Shaping a minibinder against ribosomal protein uL22

Our target is uL22, a protein of the large ribosomal subunit. The site is a surface of helices and adjoining loops, where a hydrophobic patch lies among lysines and arginines. Every structure and binding effect here is inferred by computation, not measured.

The target sequence is: MIQKNKNFATAKAKSIRVSPRKLNLVASFIRNMKVSEALVQLTFSPKRIAKIVKDCLQSAIANAENNLGLDIDRLIITKATVGKSVVMKRIMPRAKGRATRINKFFSNLYITVTEKEDN

We start from this helical binder of 74 residues: SKEDERLFKKFKKIERKFKTIEKKGPDAQIRLLLMIVELEDDAEEAGSPMAKRIIKTLLKFEKVLYKINDKRKQ

Computed backbone of the complex, before any changes:
Amino acid sequence: MIQKNKNFATAKAKSIRVSPRKLNLVASFIRNMKVSEALVQLTFSPKRIAKIVKDCLQSAIANAENNLGLDIDRLIITKATVGKSVVMKRIMPRAKGRATRINKFFSNLYITVTEKEDN
Amino acid sequence: SKEDERLFKKFKKIERKFKTIEKKGPDAQIRLLLMIVELEDDAEEAGSPMAKRIIKTLLKFEKVLYKINDKRKQ
């Protein structure tokens, strides 16, 4: 690009089967981290929530690099927000003939990465 | 129960790491947060009285981790 009209890129992950509260905890912790640092931490965790957040972050990075030519080494996670999506009500069979009602929450995750100018 | 025993073992590991978490860097802190969230999921599914007590304590740990993270961003 001869001249950038924006220095950020966003990605969205829909229908994530994790409660909004728990997903937001992870999102808030990576907010304002360098992209490379957040990727390392998310990659070390074998948990599904870490992989989901990692995949969304990688999509935002790809958008920043491929569409805008931004420098990955200067990208910072400037926005990481969570929206409530669908709640699916389920009945879980339990031992001794008992059944329990459980709610299955679905969430949306929005990640924005922004290229920061060197000071 | 066997499930409660597994939950408590994971909780004790988290509790041990939590004692020193303020002195650790952000890498250790996010790792502990991921462990906490995972145990909350397991405990919510179990639903036992022990599991409910574990969740209450984990919520306190979350608040401390959030404050540590918020101060670091200043």
């Amino acid at each position: 690009m001869i001249q950038k009209n924006k220095n950020f890129a966003t990605a969205k992950a829909k229908s994530i089967r994790v409660s909004p509260r728990k997903l937001n905890l992870v999102a808030s912790f990576i907010r304002n981290m360098k992209v490379s640092e957040a990727l390392v931490q998310l990659t070390f965790s074998p948990k599904r929530i870490a992989k989901i957040v990692k995949d969304c972050l990688q999509s935002a990075i790809a958008n920043a690099e491929n569409n805008l030519g931004l420098d990955i080494d200067r990208l910072i996670i400037t926005k990481a927000t969570v929206g409530k999506s669908v709640v699916m009500k389920r009945i879980m069979p339990r031992a001794k003939g008992r059944a329990t009602r459980i709610n299955k929450f679905f969430s949306n995750l929005y990640i924005t990465v922004t290229e920061k100018e060197d000071n | 129960s066997k499930e409660d025993e597994r939950l408590f073992k994971k909780f004790k590991k988290i509790e041990r790491k939590f004692k020193t978490i303020e002195k650790k860097g952000p890498d250790a802190q996010i790792r502990l947060l991921l462990m906490i969230v995972e145990l909350e999921d397991d405990a919510e599914e179990a639903g036992s009285p022990m599991a409910k007590r574990i969740i209450k304590t984990l919520l306190k740990f979350e608040k401390v981790l959030y404050k540590i993270n918020d101060k670091r961003k200043q």

The binder faces the site with its second and third helices. Each variant is made from the best design so far, the incumbent, and compared with it.

Once E62I+N69L is made, the binder is predicted to grip far more loosely than the starting design, which stays. Both positions are on helix 3. Glu62 forms a salt bridge with target Arg21, and Asn69 hydrogen-bonds to the backbone of target Ser28. The hydrophobic replacements can do neither, and no reliable binding arrangement emerges.

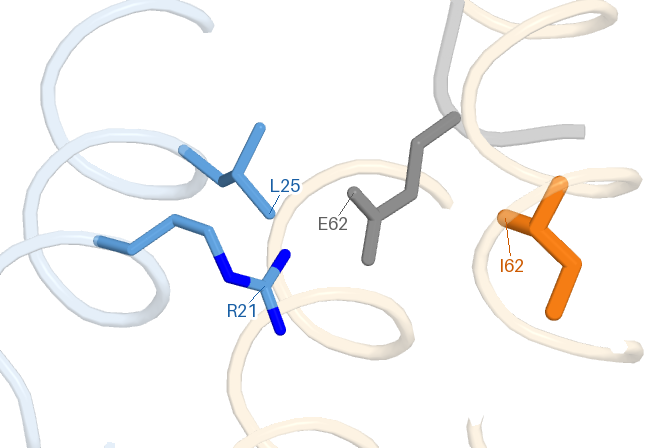
E62I overlaid on the earlier pose, with the old side chain gray, the new one orange, and target Arg21 and Leu25 blue. In every panel, a dashed line is a polar contact in that particular model; the text follows the consensus of the predictions, so the two can differ.

For D27P+E40D, the binding outlook is likely neutral, so the incumbent stands. On helix 2, Pro27 still touches target Gln41, losing a hydrogen bond to it but also the like charge near target Glu37. The shorter Asp40 pairs with target Lys22 instead of Arg21. These exchanges may roughly cancel.

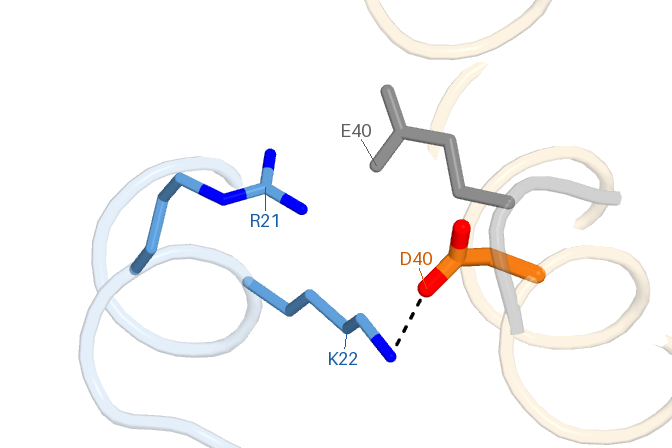
E40D beside target Arg21 and Lys22.

With E38N introduced, predicted affinity falls, and we keep the incumbent. Glu38, on the binder's helix 2, lies against target Lys47 and forms a salt bridge with it. Asparagine is shorter and uncharged, so the lost attraction is a plausible cost in this background, though the variant's placement is uncertain.

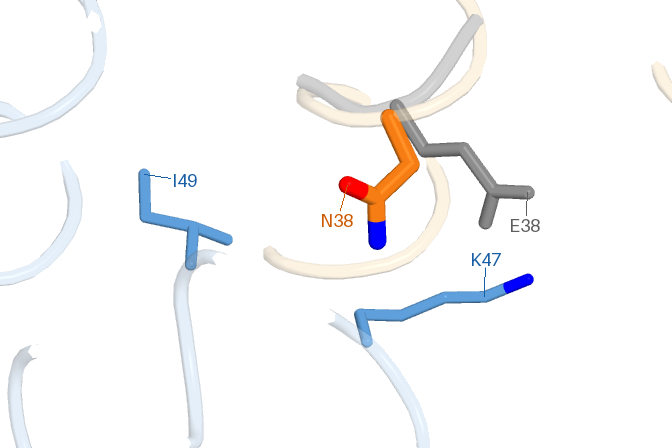
E38N with target Lys47 and Ile49.

After E62Q, the modelled interface is plausibly less stable, and the mutation is dropped. Binder Glu62 rests on target Leu25 while pairing with Arg21. Glutamine keeps nearly the same shape without the charge. Its contacts are unresolved, but the comparison suggests that the charge itself matters.

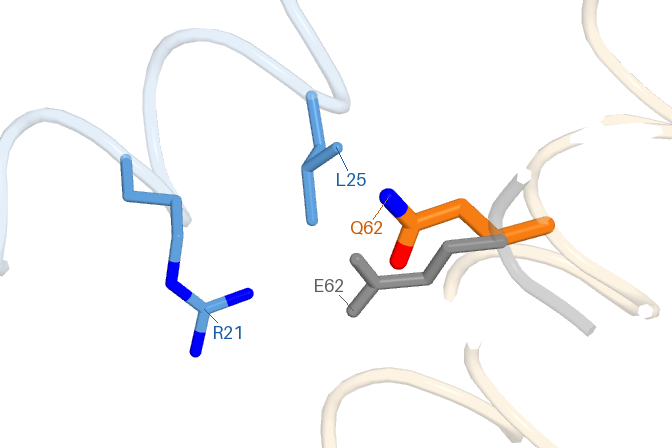
E62Q near target Arg21 and Leu25.

Next is E38N+T57V, and computed affinity worsens. The binder again gives up its salt bridge to target Lys47, while Thr57, on helix 3, has no consistent target contact to lose. Valine there brings no evident rescue, and the incumbent stays.

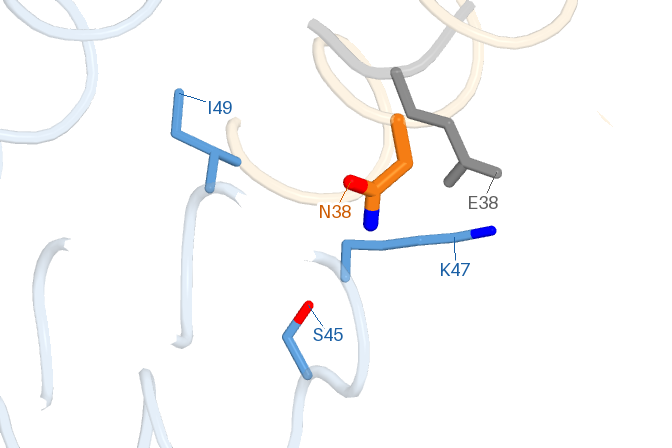
E38N among target Ser45, Lys47 and Ile49.

D27V+E38N is worth a look, because it is predicted to impair binding even though it removes a negative charge near target Glu37. Valine also forfeits Asp27's hydrogen bond to target Gln41, and Asn38 cannot keep the salt bridge to target Lys47. Those losses may outweigh any relief, so neither mutation is kept.

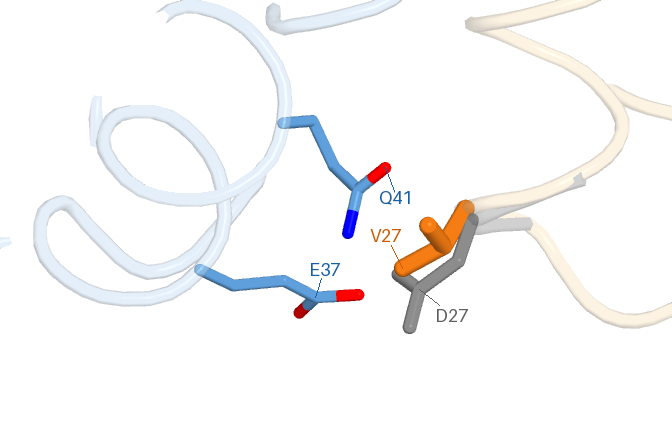
D27V overlaid on the earlier pose, with target Glu37 and Gln41.

Once L33D+E62D is made, we expect a far looser grip, and the incumbent remains. Binder Leu33, on helix 2, sits against target Leu25 and Phe29, a greasy setting poorly suited to aspartate. Asp62 keeps its charge but has less reach toward target Arg21. Either could hurt, and the pair does not tell us which.

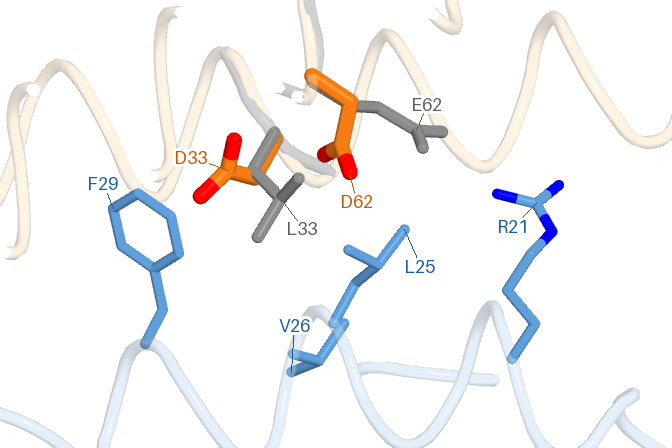
L33D+E62D overlaid on the earlier pose, with target Arg21, Leu25, Val26 and Phe29.

For E44Y+N69I, the predicted outlook is strongly negative, and the pair is set aside. Tyrosine removes the charge with which Glu44, on helix 2, engages target Lys22. Isoleucine might suit target Phe29, which binder Asn69 touches, but its side chain cannot hydrogen-bond to the target's Ser28 backbone. Where the new residues settle is unclear.

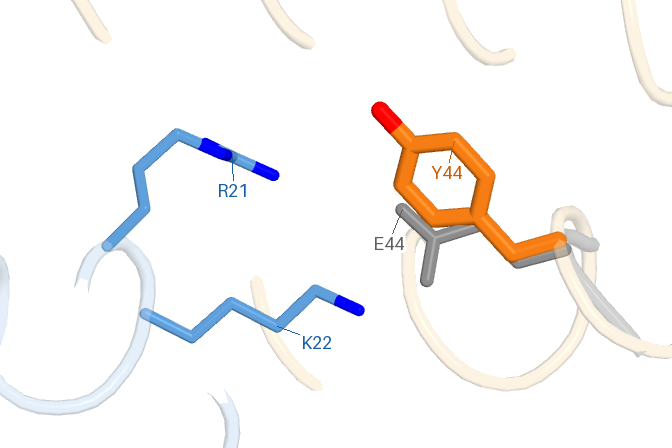
E44Y overlaid on the earlier pose, with target Arg21 and Lys22.

With E38N+K73Q introduced, predicted affinity rises sharply, and this becomes the incumbent. Lys73, at the end of helix 3, holds a positive charge close to target Arg31. Gln73 removes that charge, preserves hydrogen bonding to the backbone of target Ser28 and Arg31, and adds a bond to Asn32. Binder Asn38 still touches target Lys47 and hydrogen-bonds to Ser45. Elsewhere, binder Leu34 gains contact with target Ser45, and binder Tyr66 with target Leu25. Since E38N alone does worse, we can infer that K73Q drives the gain, either by itself or by letting Asn38 fit.

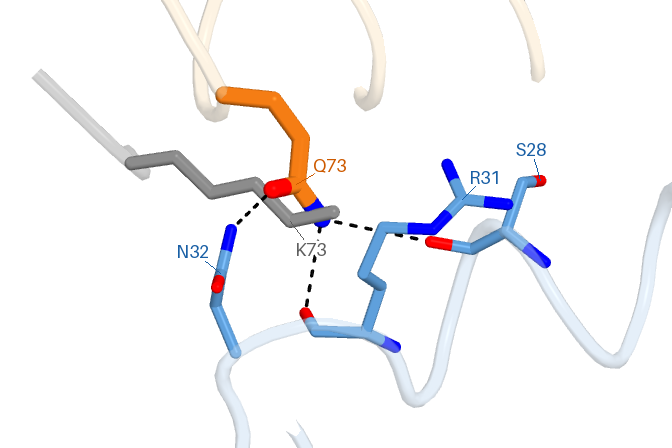
K73Q beside target Ser28, Arg31 and Asn32.

After N69D, the modelled interface is plausibly far less stable, so Asn69 stays. This binder residue lies against target Phe29 and bonds to the Ser28 backbone. Aspartate is similar in size, but it lacks the amide's hydrogen-bond donor and brings a charge. That donor may be essential, which would also fit the leucine and isoleucine variants.

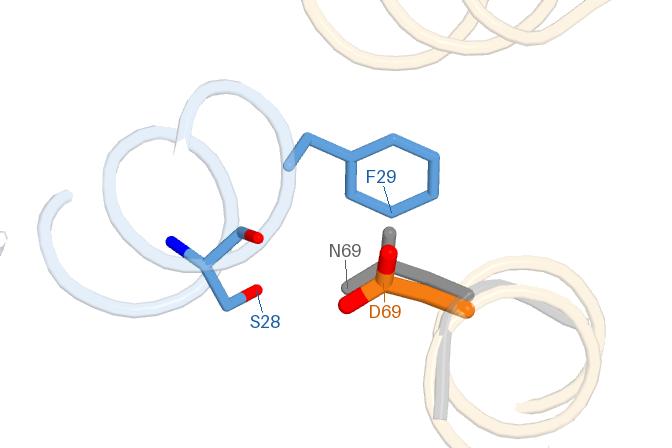
N69D overlaid on the earlier pose, with target Ser28 and Phe29.

Next is E44W+A46S, and computed affinity worsens greatly, leaving the incumbent in place. Tryptophan replaces binder Glu44's salt bridge to target Lys22 with a bulky neutral ring. Binder Ala46 has no lasting target contact in the incumbent. Suspicion falls on position 44, although the serine cannot be cleared.

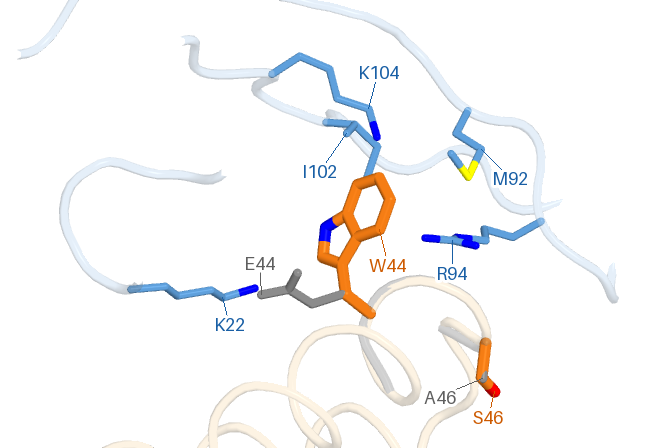
E44W+A46S overlaid on the earlier pose, with target Lys22, Met92, Arg94, Ile102 and Lys104.

L34P is worth a look, because this single mutation severely impairs predicted binding. Leu34 sits within the binder's helix 2, against target Val26, Ser45 and Ala50. Proline offers less hydrophobic surface and interrupts helical hydrogen bonding, so it probably disturbs both the contact and the helix. We keep leucine.

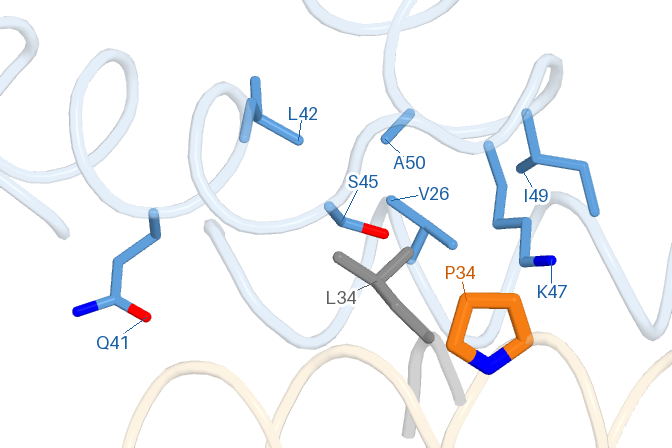
L34P amid target residues including Val26, Ser45 and Ala50.

Once E62L is made, the binder is expected to grip far more loosely, and Glu62 stays. Leucine could in principle lie against target Leu25, but it offers Arg21 neither charge nor hydrogen bonding. As with glutamine, the likely problem is the missing salt bridge.

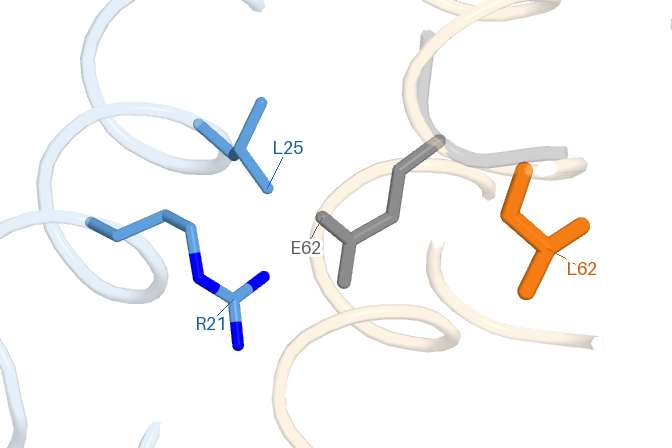
E62L overlaid on the earlier pose, with target Arg21 and Leu25.

For D27E+I30L, the predicted outlook is strongly positive, and both mutations pass into the incumbent. On helix 2, Leu30 retains isoleucine's contacts with target Phe29, Ile30 and Gln41 and also reaches Met33. The longer Glu27 touches target Glu37 as well as Gln41, although the like charges remain close. Binder Tyr66 loses its contact with target Leu25. Fuller packing at this end of the helix may explain the gain, but we cannot divide the credit.

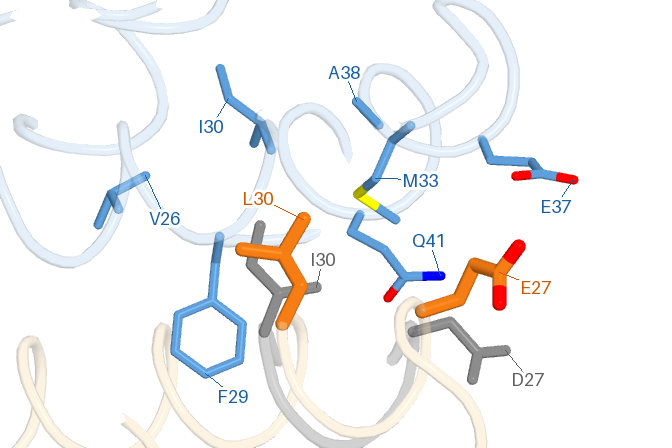
D27E+I30L with target residues including Phe29, Ile30, Met33, Glu37 and Gln41.

With E27M+N69L introduced, predicted affinity falls steeply, and the incumbent holds. Methionine removes the binder's charge beside target Glu37, while leucine removes the amide that bonds to the target's Ser28 backbone. The other variants at position 69 make that the likelier cause, and we learn little about methionine.

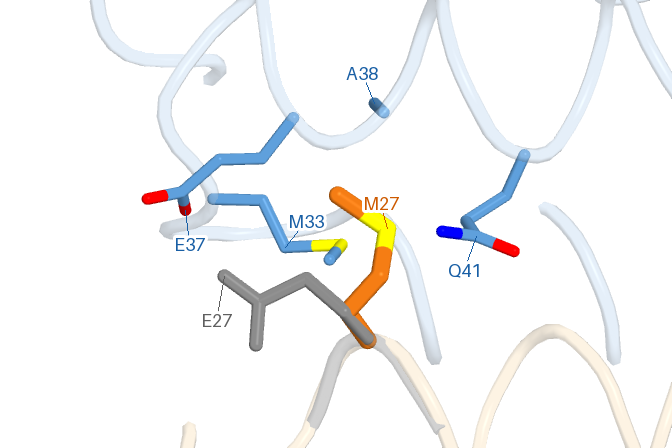
E27M overlaid on the earlier pose, with target Met33, Glu37, Ala38 and Gln41.

After L33V, the modelled interface is plausibly more stable, giving us a new incumbent. Valine touches the same target residues as leucine: Leu25, Val26 and Phe29. The differences appear elsewhere. Binder Leu59 now meets target Arg21, and binder Tyr66 hydrogen-bonds to target Asn24 and the Leu25 backbone, while binder Glu40 no longer rests against target Lys22. Perhaps the smaller side chain lets helix 3 settle closer.

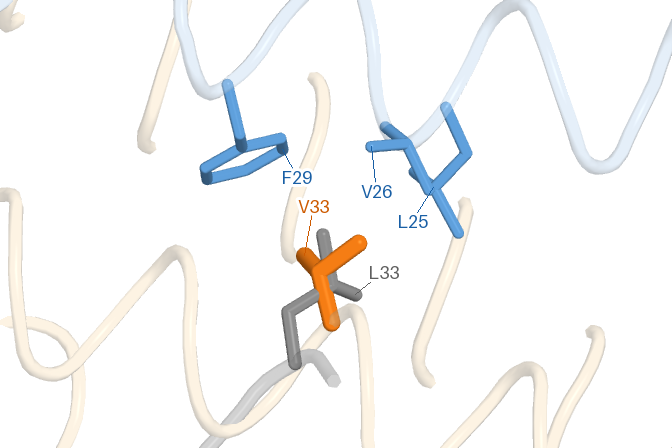
L33V against target Leu25, Val26 and Phe29.

Next is N38S+D42L, and computed affinity is much worse, so both are discarded. Binder Asn38 bonds to target Ser45 and touches Lys47, and Asp42, a turn further along helix 2, forms a salt bridge with that lysine. Serine has less reach and leucine has no charge, so together they may release this target loop.

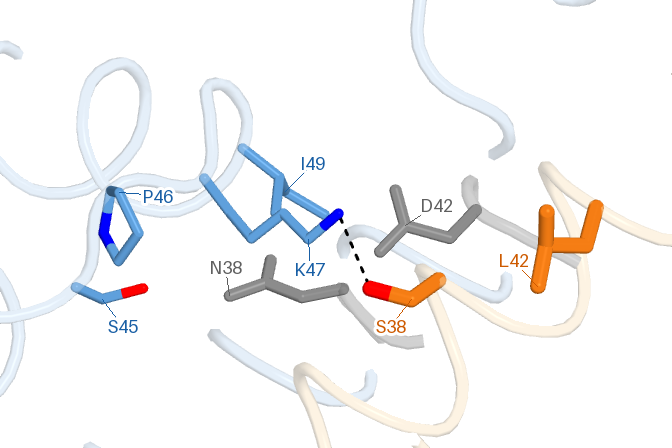
N38S+D42L beside target Ser45, Pro46, Lys47 and Ile49.

L30Y is worth a look, because it greatly impairs predicted binding while remaining in contact with the target. Tyrosine keeps target Ile30 and Gln41 and gains Leu42, but loses Phe29 and Met33. Binder Glu27 also stops touching target Glu37, and binder Leu34 loses target Gln41 and Leu42. The ring seems too bulky for this space, and we retain leucine.

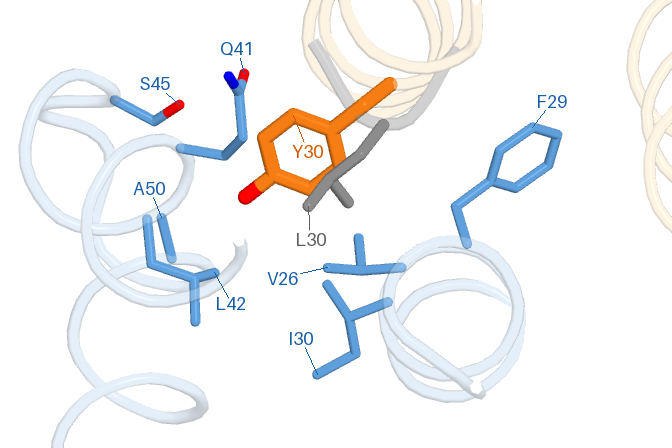
L30Y among target residues including Phe29, Ile30, Gln41 and Leu42.

Once E27D+Q29H is made, the binder is predicted to grip about as tightly as the incumbent, which stays. Asp27 touches target Gln41 instead of Glu37, and His29, also on helix 2, lies against target Phe29 as glutamine does. This hints that Leu30 matters more than Glu27 in their joint gain, although histidine could be masking a loss.

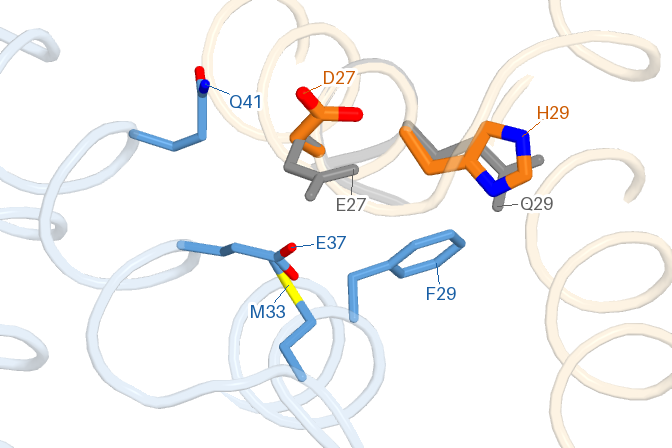
E27D+Q29H with target Phe29, Met33, Glu37 and Gln41.

The best design overall therefore carries D27E+I30L+L33V+E38N+K73Q. Its interface is modelled with confidence, and it is predicted to bind far better than the start.

Its sequence is: SKEDERLFKKFKKIERKFKTIEKKGPEAQLRLVLMIVNLEDDAEEAGSPMAKRIIKTLLKFEKVLYKINDKRQQ

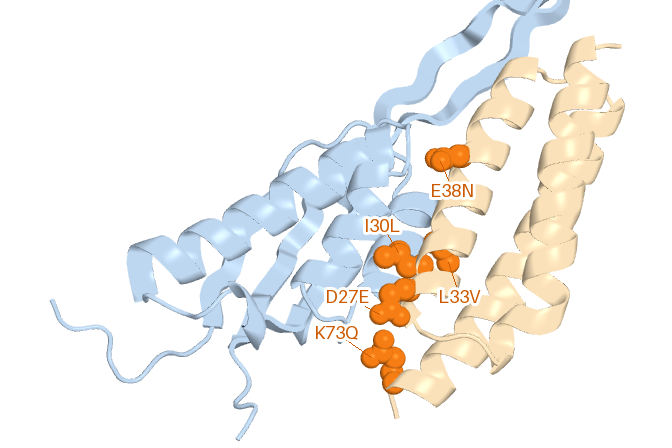
The final complex, with the target pale blue, the binder pale orange, and side chains that differ from the start as orange spheres.

So what does uL22 want from a binder? At the centre, the predictions favor aliphatic side chains of modest size on an unbroken helix 2. Binder Leu30, Val33 and Leu34 cover the patch formed by target Leu25, Val26, Phe29, Ile30, Met33 and Leu42. Tyrosine at binder position 30 and proline at 34 are disfavored, and a charge at 33 is suspect.

Around that patch, they favor acids facing the target's basic residues: binder Glu40 and Glu62 toward Arg21, binder Asp41 and Glu44 toward Lys22, and binder Asp42 toward Lys47. The case for keeping the charge is clearest at position 62, since 42 and 44 change only alongside other mutations.

Along the target's loops, they favor neutral amides. Binder Asn69 bonds to the backbone of target Ser28, and every variant replacing it fares far worse. Binder Gln73 meets target Arg31 and Asn32 without a repelling positive charge, and binder Asn38, facing target Ser45, comes out ahead only in its company. The predictions thus favor a snug hydrophobic centre with matched polar partners around it, and argue against trading those partners for more hydrophobic bulk.